# Side-chain swaps in a minibinder against ribosomal large subunit pseudouridine synthase B

Target, from bacterial ribosomal large subunit pseudouridine synthase B: MHPSREVEREYAVRVFGQVDDAKLRDLSRGVQLEDGPAAFKTIKFSGGEGINQWYNVTLTEGRNREVRRLWEAVGVQVSRLIRVRYGDIPLPKGLPRGGWDGAGPRPD

Starting binder: MSIREILKKFFLARIRETQYAMYLLMVKNGDANEDDELTKEEIVNMPDDELEELLKEYGIDFDL

All structures and outcomes here are model predictions, not experimental measurements.

## Tyr58Ala, Ile60Tyr

Two changes are made to the binder: tyrosine 58 to alanine and isoleucine 60 to tyrosine. The predicted outcome for binding is a large improvement.

Ala58 keeps target Trp54 but gives up Ala12, Ile82 and Val84. Binder Tyr60 reaches target Val84 and Leu91, so the ring may cover this hydrophobic surface better from its new position. This design becomes the incumbent, the base for further swaps until another beats it.

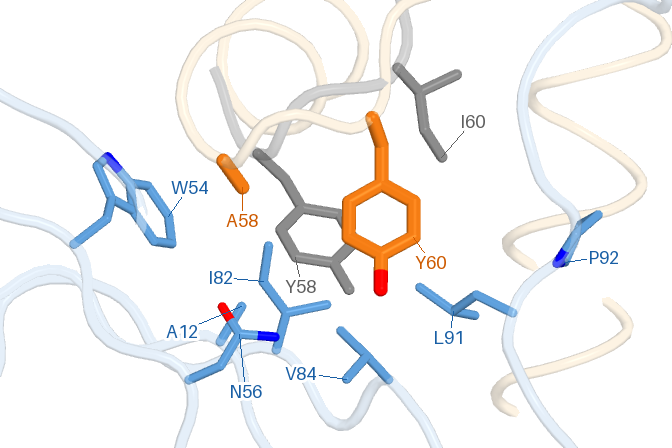
Tyrosine 58 to alanine and isoleucine 60 to tyrosine near target Trp54, Val84 and Leu91, with old side chains gray, new ones orange and target residues blue. Here and below, any dashes link polar atoms that lie close in one sampled model; some don't hold up in repeat predictions, and the text doesn't count them.

## Phe11Leu, Asp31Glu, Glu34Gln, Glu57Leu

Should phenylalanine 11 to leucine, aspartate 31 to glutamate, glutamate 34 to glutamine and glutamate 57 to leucine be introduced, predicted recognition deteriorates sharply.

The binder shifts. Its smaller Leu11 loses target Lys93 and Gly94, and its uncharged Leu57 cannot form the salt bridge to target Arg14. Either loss could matter.

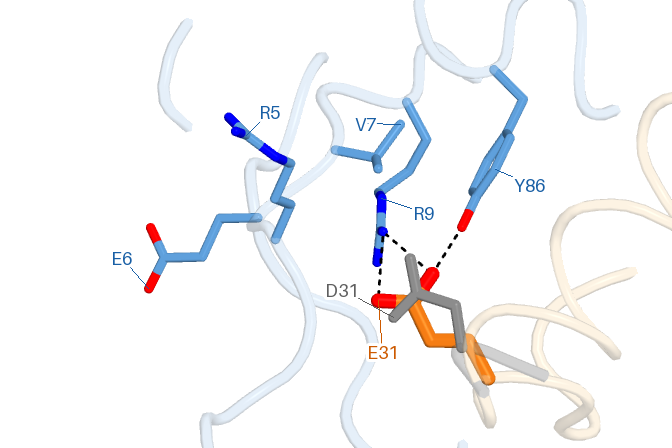
Aspartate 31 to glutamate near target Arg9 and Tyr86.

## Glu34Ala, Ile43Val, Glu57Val, Ala58Leu

It would seem that glutamate 34 to alanine, isoleucine 43 to valine, glutamate 57 to valine and alanine 58 to leucine leave predicted affinity much lower.

Binder Leu58 reaches target Ile82 and Val84, but Val57 loses the Arg14 salt bridge and both hydrogen bonds to Trp54. The binder moves, and added hydrophobic contact apparently fails to compensate.

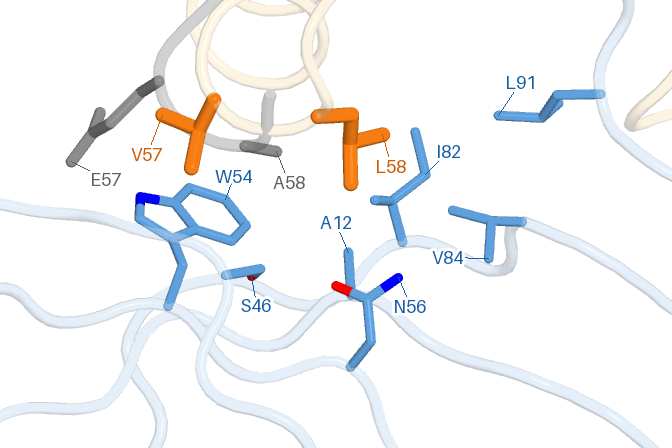
Alanine 58 to leucine and glutamate 57 to valine near target Trp54, Ile82 and Val84.

## Leu7Ala, Glu34Tyr

With leucine 7 to alanine and glutamate 34 to tyrosine, the modelled interaction is strongly disfavoured.

Neither original residue had a firm contact, so the cause is unclear. The binder repositions, bringing Ala7 against target Trp100 and parting binder Asp35 from target Arg68.

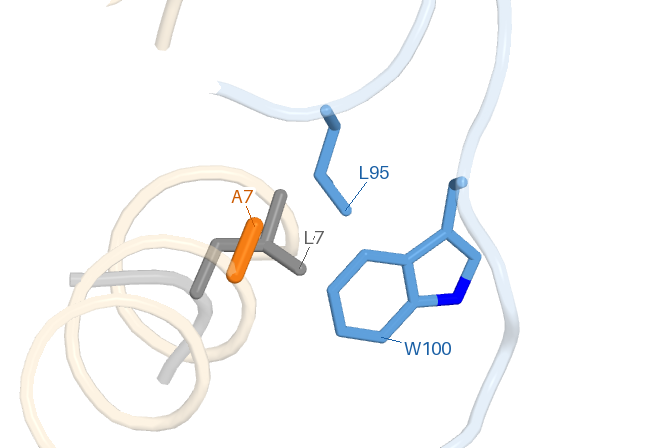
Leucine 7 to alanine near target Leu95 and Trp100.

## Arg14Lys, Asn33Gln, Glu34Asn, Glu57Met

This design carries arginine 14 to lysine, asparagine 33 to glutamine, glutamate 34 to asparagine and glutamate 57 to methionine. Predicted verdict: a large loss.

As the binder shifts, its Gln33 loses the backbone hydrogen bond to target Gly62. Binder Met57 rests on target Trp54 without glutamate's polar bonds, again suggesting that packing is not enough here.

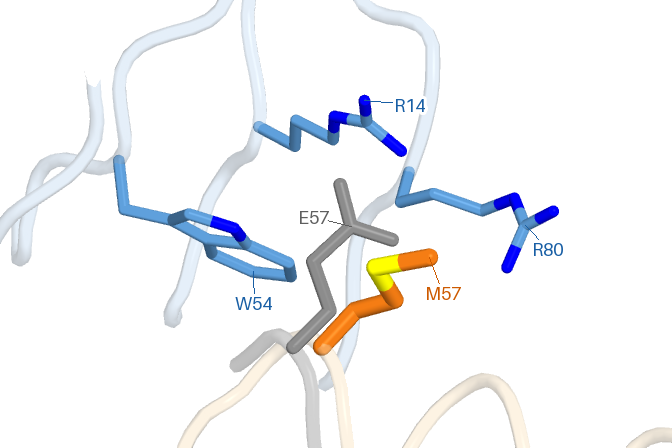
Glutamate 57 to methionine near target Arg14 and Trp54.

## Gln19Met, Glu50Lys

The binder receives glutamine 19 to methionine and glutamate 50 to lysine. The predicted outcome is a steep decline.

Binder Met19 still touches target Leu91 but lacks the amide that bonded to the Arg83 backbone, and the binder moves. Position 50 has no lasting contact before or after, making the lost bond the likelier cause.

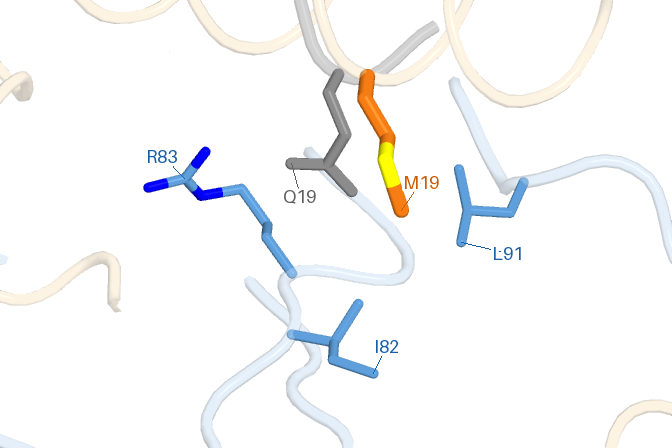
Glutamine 19 to methionine near target Arg83 and Leu91.

## Leu7Ile, Leu25Ala, Lys40Met, Asp61Asn

Should leucine 7 to isoleucine, leucine 25 to alanine, lysine 40 to methionine and aspartate 61 to asparagine be introduced, predicted recognition improves.

Binder Ala25 keeps target Tyr86 but drops Ile89, while the other three only graze the target. Met40 removes a positive charge near target Arg83, perhaps easing repulsion. Elsewhere, binder Asp31 gains packing against target Ser4, and Tyr60 against Lys93. No swap can be credited alone, and all four enter the new incumbent.

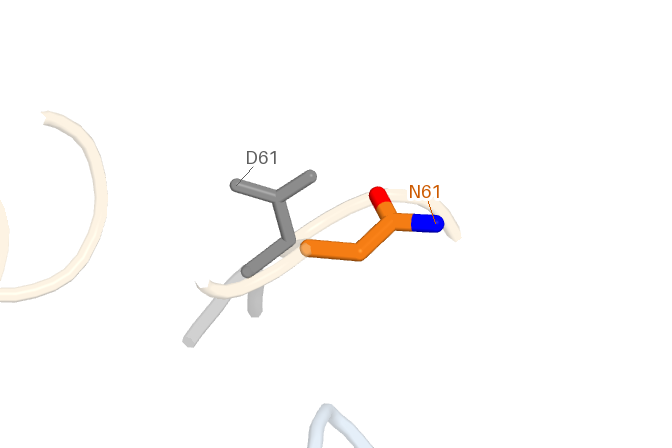
Aspartate 61 to asparagine, with no target residue near enough to draw.

## Ala25Val, Asn33Pro, Leu54Ile, Leu64Phe

It appears that alanine 25 to valine, asparagine 33 to proline, leucine 54 to isoleucine and leucine 64 to phenylalanine leave predicted affinity much lower.

In a shifted arrangement, binder Pro33 loses target Gly62 and Asn64. Binder Ile54 keeps target Arg80 but loses Trp54 and Ile82, perhaps because it branches closer to the backbone than leucine.

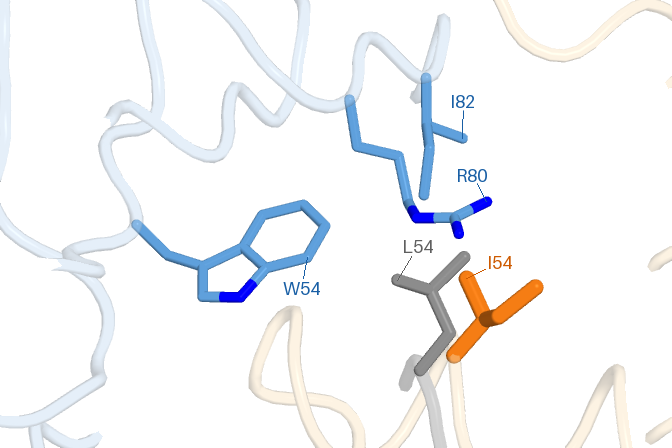
Leucine 54 to isoleucine near target Trp54, Arg80 and Ile82.

## Ile7Val, Met26Ala, Asn33Tyr, Glu34Arg

With isoleucine 7 to valine, methionine 26 to alanine, asparagine 33 to tyrosine and glutamate 34 to arginine, the modelled interaction is disfavoured.

Binder Ala26 no longer reaches target Arg83, and Tyr33 abandons the target's Gly62–Asn64 loop. These losses probably outweigh binder Val7's closer fit against target Leu95.

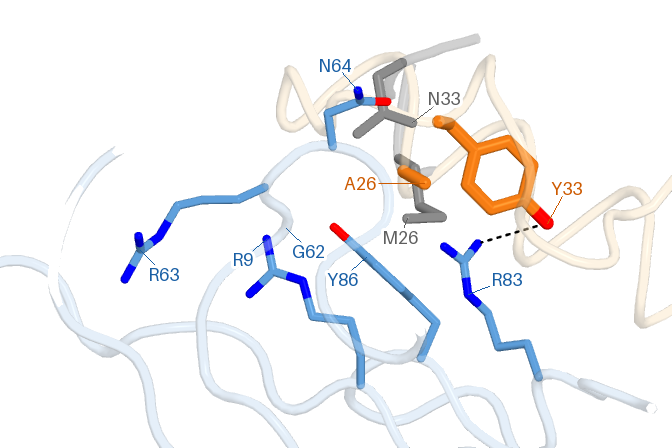
Methionine 26 to alanine and asparagine 33 to tyrosine near target Gly62, Asn64, Arg83 and Tyr86.

## Asp35Glu, Leu54Tyr

This design carries aspartate 35 to glutamate and leucine 54 to tyrosine. Predicted verdict: a large loss.

Binder Glu35 keeps the salt bridge to target Arg68 and adds hydrogen bonds to Asn64 and Arg65. Binder Tyr54 bonds to the target's Leu81 backbone but leaves Trp54. That lost packing may matter, though the contacts do not readily explain so large a drop.

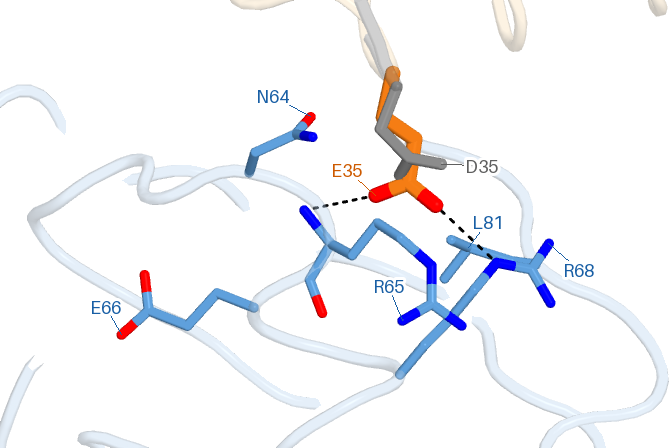
Aspartate 35 to glutamate near target Asn64, Arg65 and Arg68.

## Arg14Tyr, Met22Gly, Met40Asn, Ala58Tyr

The binder receives arginine 14 to tyrosine, methionine 22 to glycine, methionine 40 to asparagine and alanine 58 to tyrosine. The predicted outcome is a steep decline.

Binder Met22 lay across target Arg83, Arg85, Tyr86, Ile89 and Leu91. Glycine empties that space and tends to destabilise helices. Binder Tyr58's new hydrogen bond to target Asn56 apparently cannot compensate.

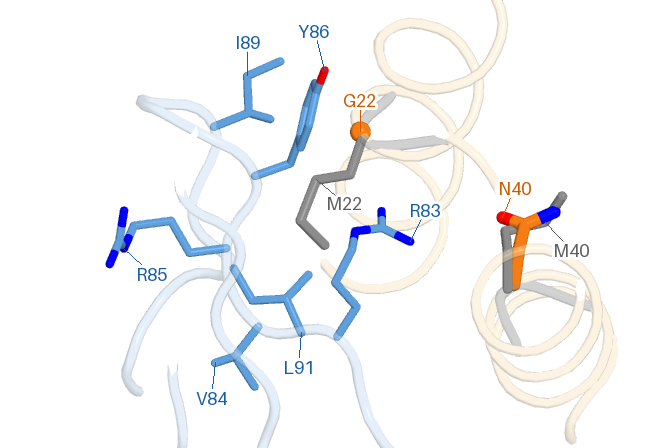
Methionine 22 to glycine and methionine 40 to asparagine near target Arg83, Tyr86 and Leu91.

## Phe10Met, Asn33Tyr, Asp35His, Asp63Ser

Should phenylalanine 10 to methionine, asparagine 33 to tyrosine, aspartate 35 to histidine and aspartate 63 to serine be introduced, predicted recognition deteriorates.

Binder Tyr33 again leaves target Gly62 and Asn64, while His35 lies against Asn64 and Arg65 without bonding to Arg68. Positions 10 and 63 had little or no contact, which points toward those polar losses.

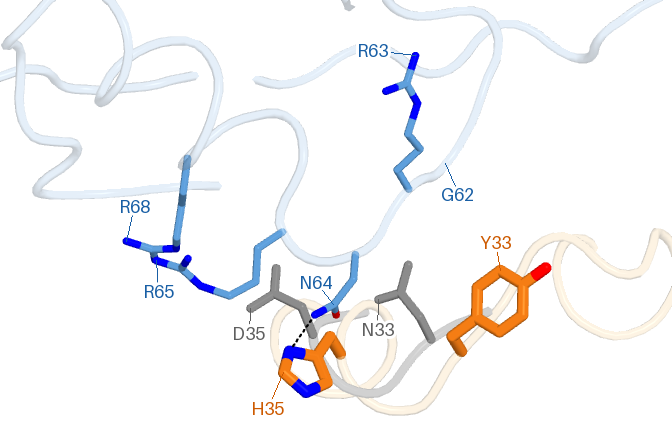
Aspartate 35 to histidine and asparagine 33 to tyrosine near target Gly62, Asn64 and Arg68.

## Ala21Arg, Asn33Ser

It would seem that alanine 21 to arginine and asparagine 33 to serine leave predicted affinity about where it was.

Binder Arg21, like alanine, only brushes target Ile89. Binder Ser33 trades a hydrogen bond to target Gly62 for one to Asn64, suggesting that a small polar residue suffices. The incumbent stays.

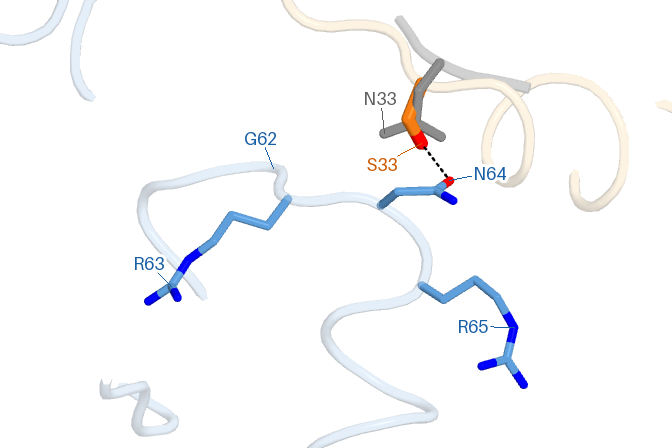
Asparagine 33 to serine near target Gly62 and Asn64.

## Met26Phe, Leu54Val, Asn61Phe, Phe62Leu

With methionine 26 to phenylalanine, leucine 54 to valine, asparagine 61 to phenylalanine and phenylalanine 62 to leucine, the modelled interaction is strongly disfavoured.

Binder Phe26 keeps methionine's partners, but the shorter Val54 loses target Trp54, as does the backbone hydrogen bond from binder Glu57. A looser hold on this tryptophan is a plausible cause.

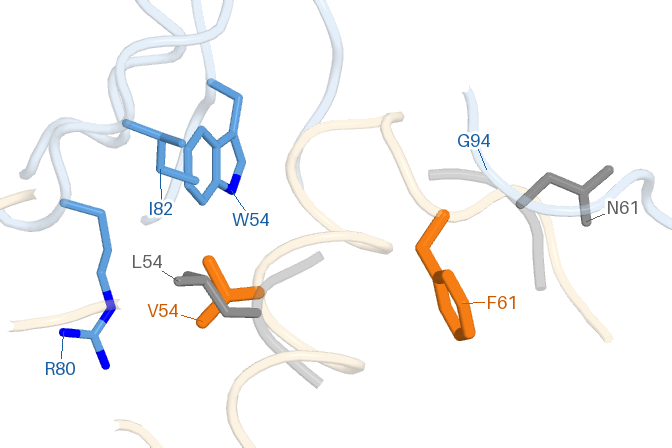
Leucine 54 to valine and asparagine 61 to phenylalanine near target Trp54, Ile82 and Gly94.

## Phe10Leu, Asp35His

This design carries phenylalanine 10 to leucine and aspartate 35 to histidine. Predicted verdict: roughly neutral.

Binder position 10 remains without a steady partner. This time binder His35 hydrogen-bonds to target Arg68, so the salt bridge appears replaceable. That casts suspicion on Tyr33 in the earlier histidine design. The incumbent stays.

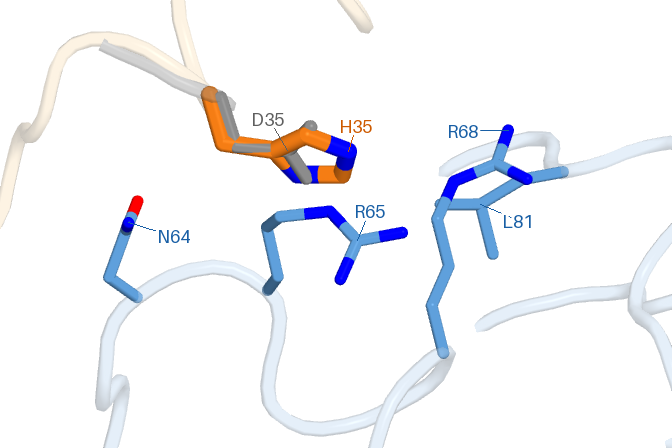
Aspartate 35 to histidine near target Arg65 and Arg68.

## Ile15Val, Gln19Ile, Asp31His, Asp63Trp

The binder receives isoleucine 15 to valine, glutamine 19 to isoleucine, aspartate 31 to histidine and aspartate 63 to tryptophan. The predicted outcome is a steep decline.

Binder Val15 loses target Leu91, Ile19 loses the Arg83 backbone bond, and His31 reduces the Arg9 salt bridge to a hydrogen bond. Any of these could contribute.

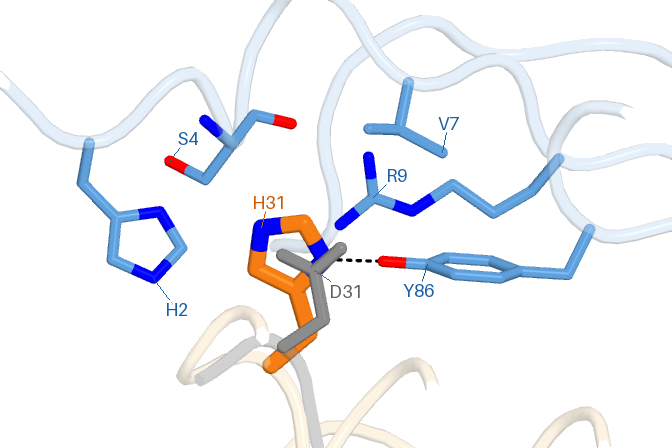
Aspartate 31 to histidine near target Ser4, Arg9 and Tyr86.

## Glu57Ile, Asp63Glu

Should glutamate 57 to isoleucine and aspartate 63 to glutamate be introduced, predicted recognition deteriorates sharply.

Binder Ile57 spreads across target Ala12, Arg14, Trp54, Arg80 and Ile82 but makes no polar bonds. The binder shifts, pulling its Leu54 and Ala58 off target Trp54. Position 63 is peripheral, so losing Glu57 is the likelier cause.

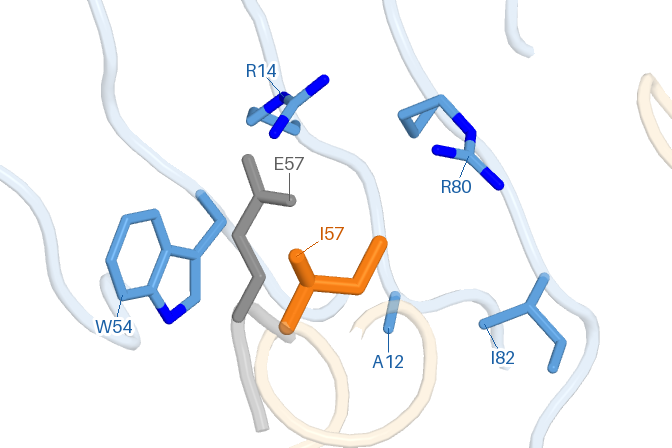
Glutamate 57 to isoleucine near target Arg14 and Trp54, with the old binder overlaid on the new pose.

## Phe10Lys, Ile15Pro

It appears that phenylalanine 10 to lysine and isoleucine 15 to proline leave predicted affinity much lower.

The binder cannot be placed reliably, so new contacts are unknown. Proline probably disrupts the first helix, where binder Ile15 rested against target Leu91 and Pro92.

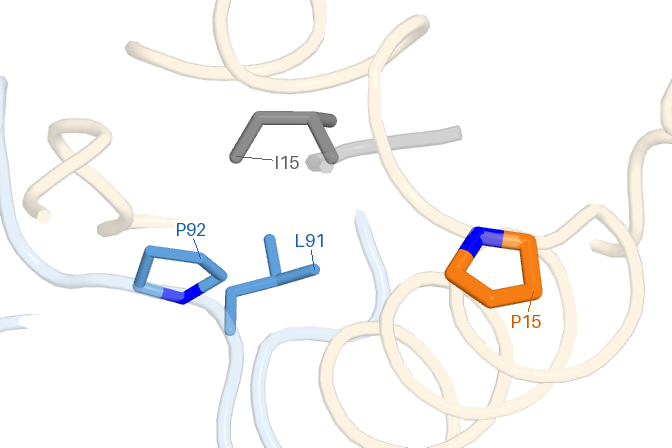
Isoleucine 15 to proline near target Leu91 and Pro92, with the variant overlaid on the earlier pose.

## What the predictions favour

The best design combines the first and seventh sets of swaps, giving Ile7, Ala25, Met40, Ala58, Tyr60 and Asn61. It is predicted to bind far better than the start, with a confidently modelled interface.

Final binder: MSIREIIKKFFLARIRETQYAMYLAMVKNGDANEDDELTMEEIVNMPDDELEELLKEAGYNFDL

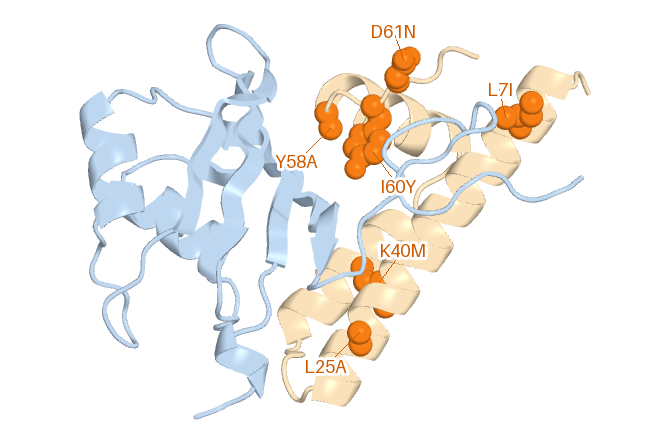
The final complex, with the target pale blue, the binder pale orange and changed side chains as orange spheres.

Because swaps came in groups, preferences at single positions are inferences. The predictions favour hydrophobic cover over the target's Tyr86–Pro92 stretch, supplied by binder Phe11, Ile15, Met22, Met26 and Tyr60. At target Trp54, they favour binder Leu54 alongside a small Ala58.

They also favour well-placed polar partners: binder Glu57 for target Arg14 and Trp54, Gln19 for the Arg83 backbone, Asp31 for Arg9 and Tyr86, and Asp36 for Arg83. Binder position 33 accepts asparagine or serine, and position 35 accepts aspartate or, when it bonds to target Arg68, histidine.

The predictions argue against hydrophobic replacements for binder Gln19 or Glu57, reshaping Leu54, tyrosine at 33, and proline or glycine at the first helix's contact positions. Extra contacts seem to help little when these anchors are lost.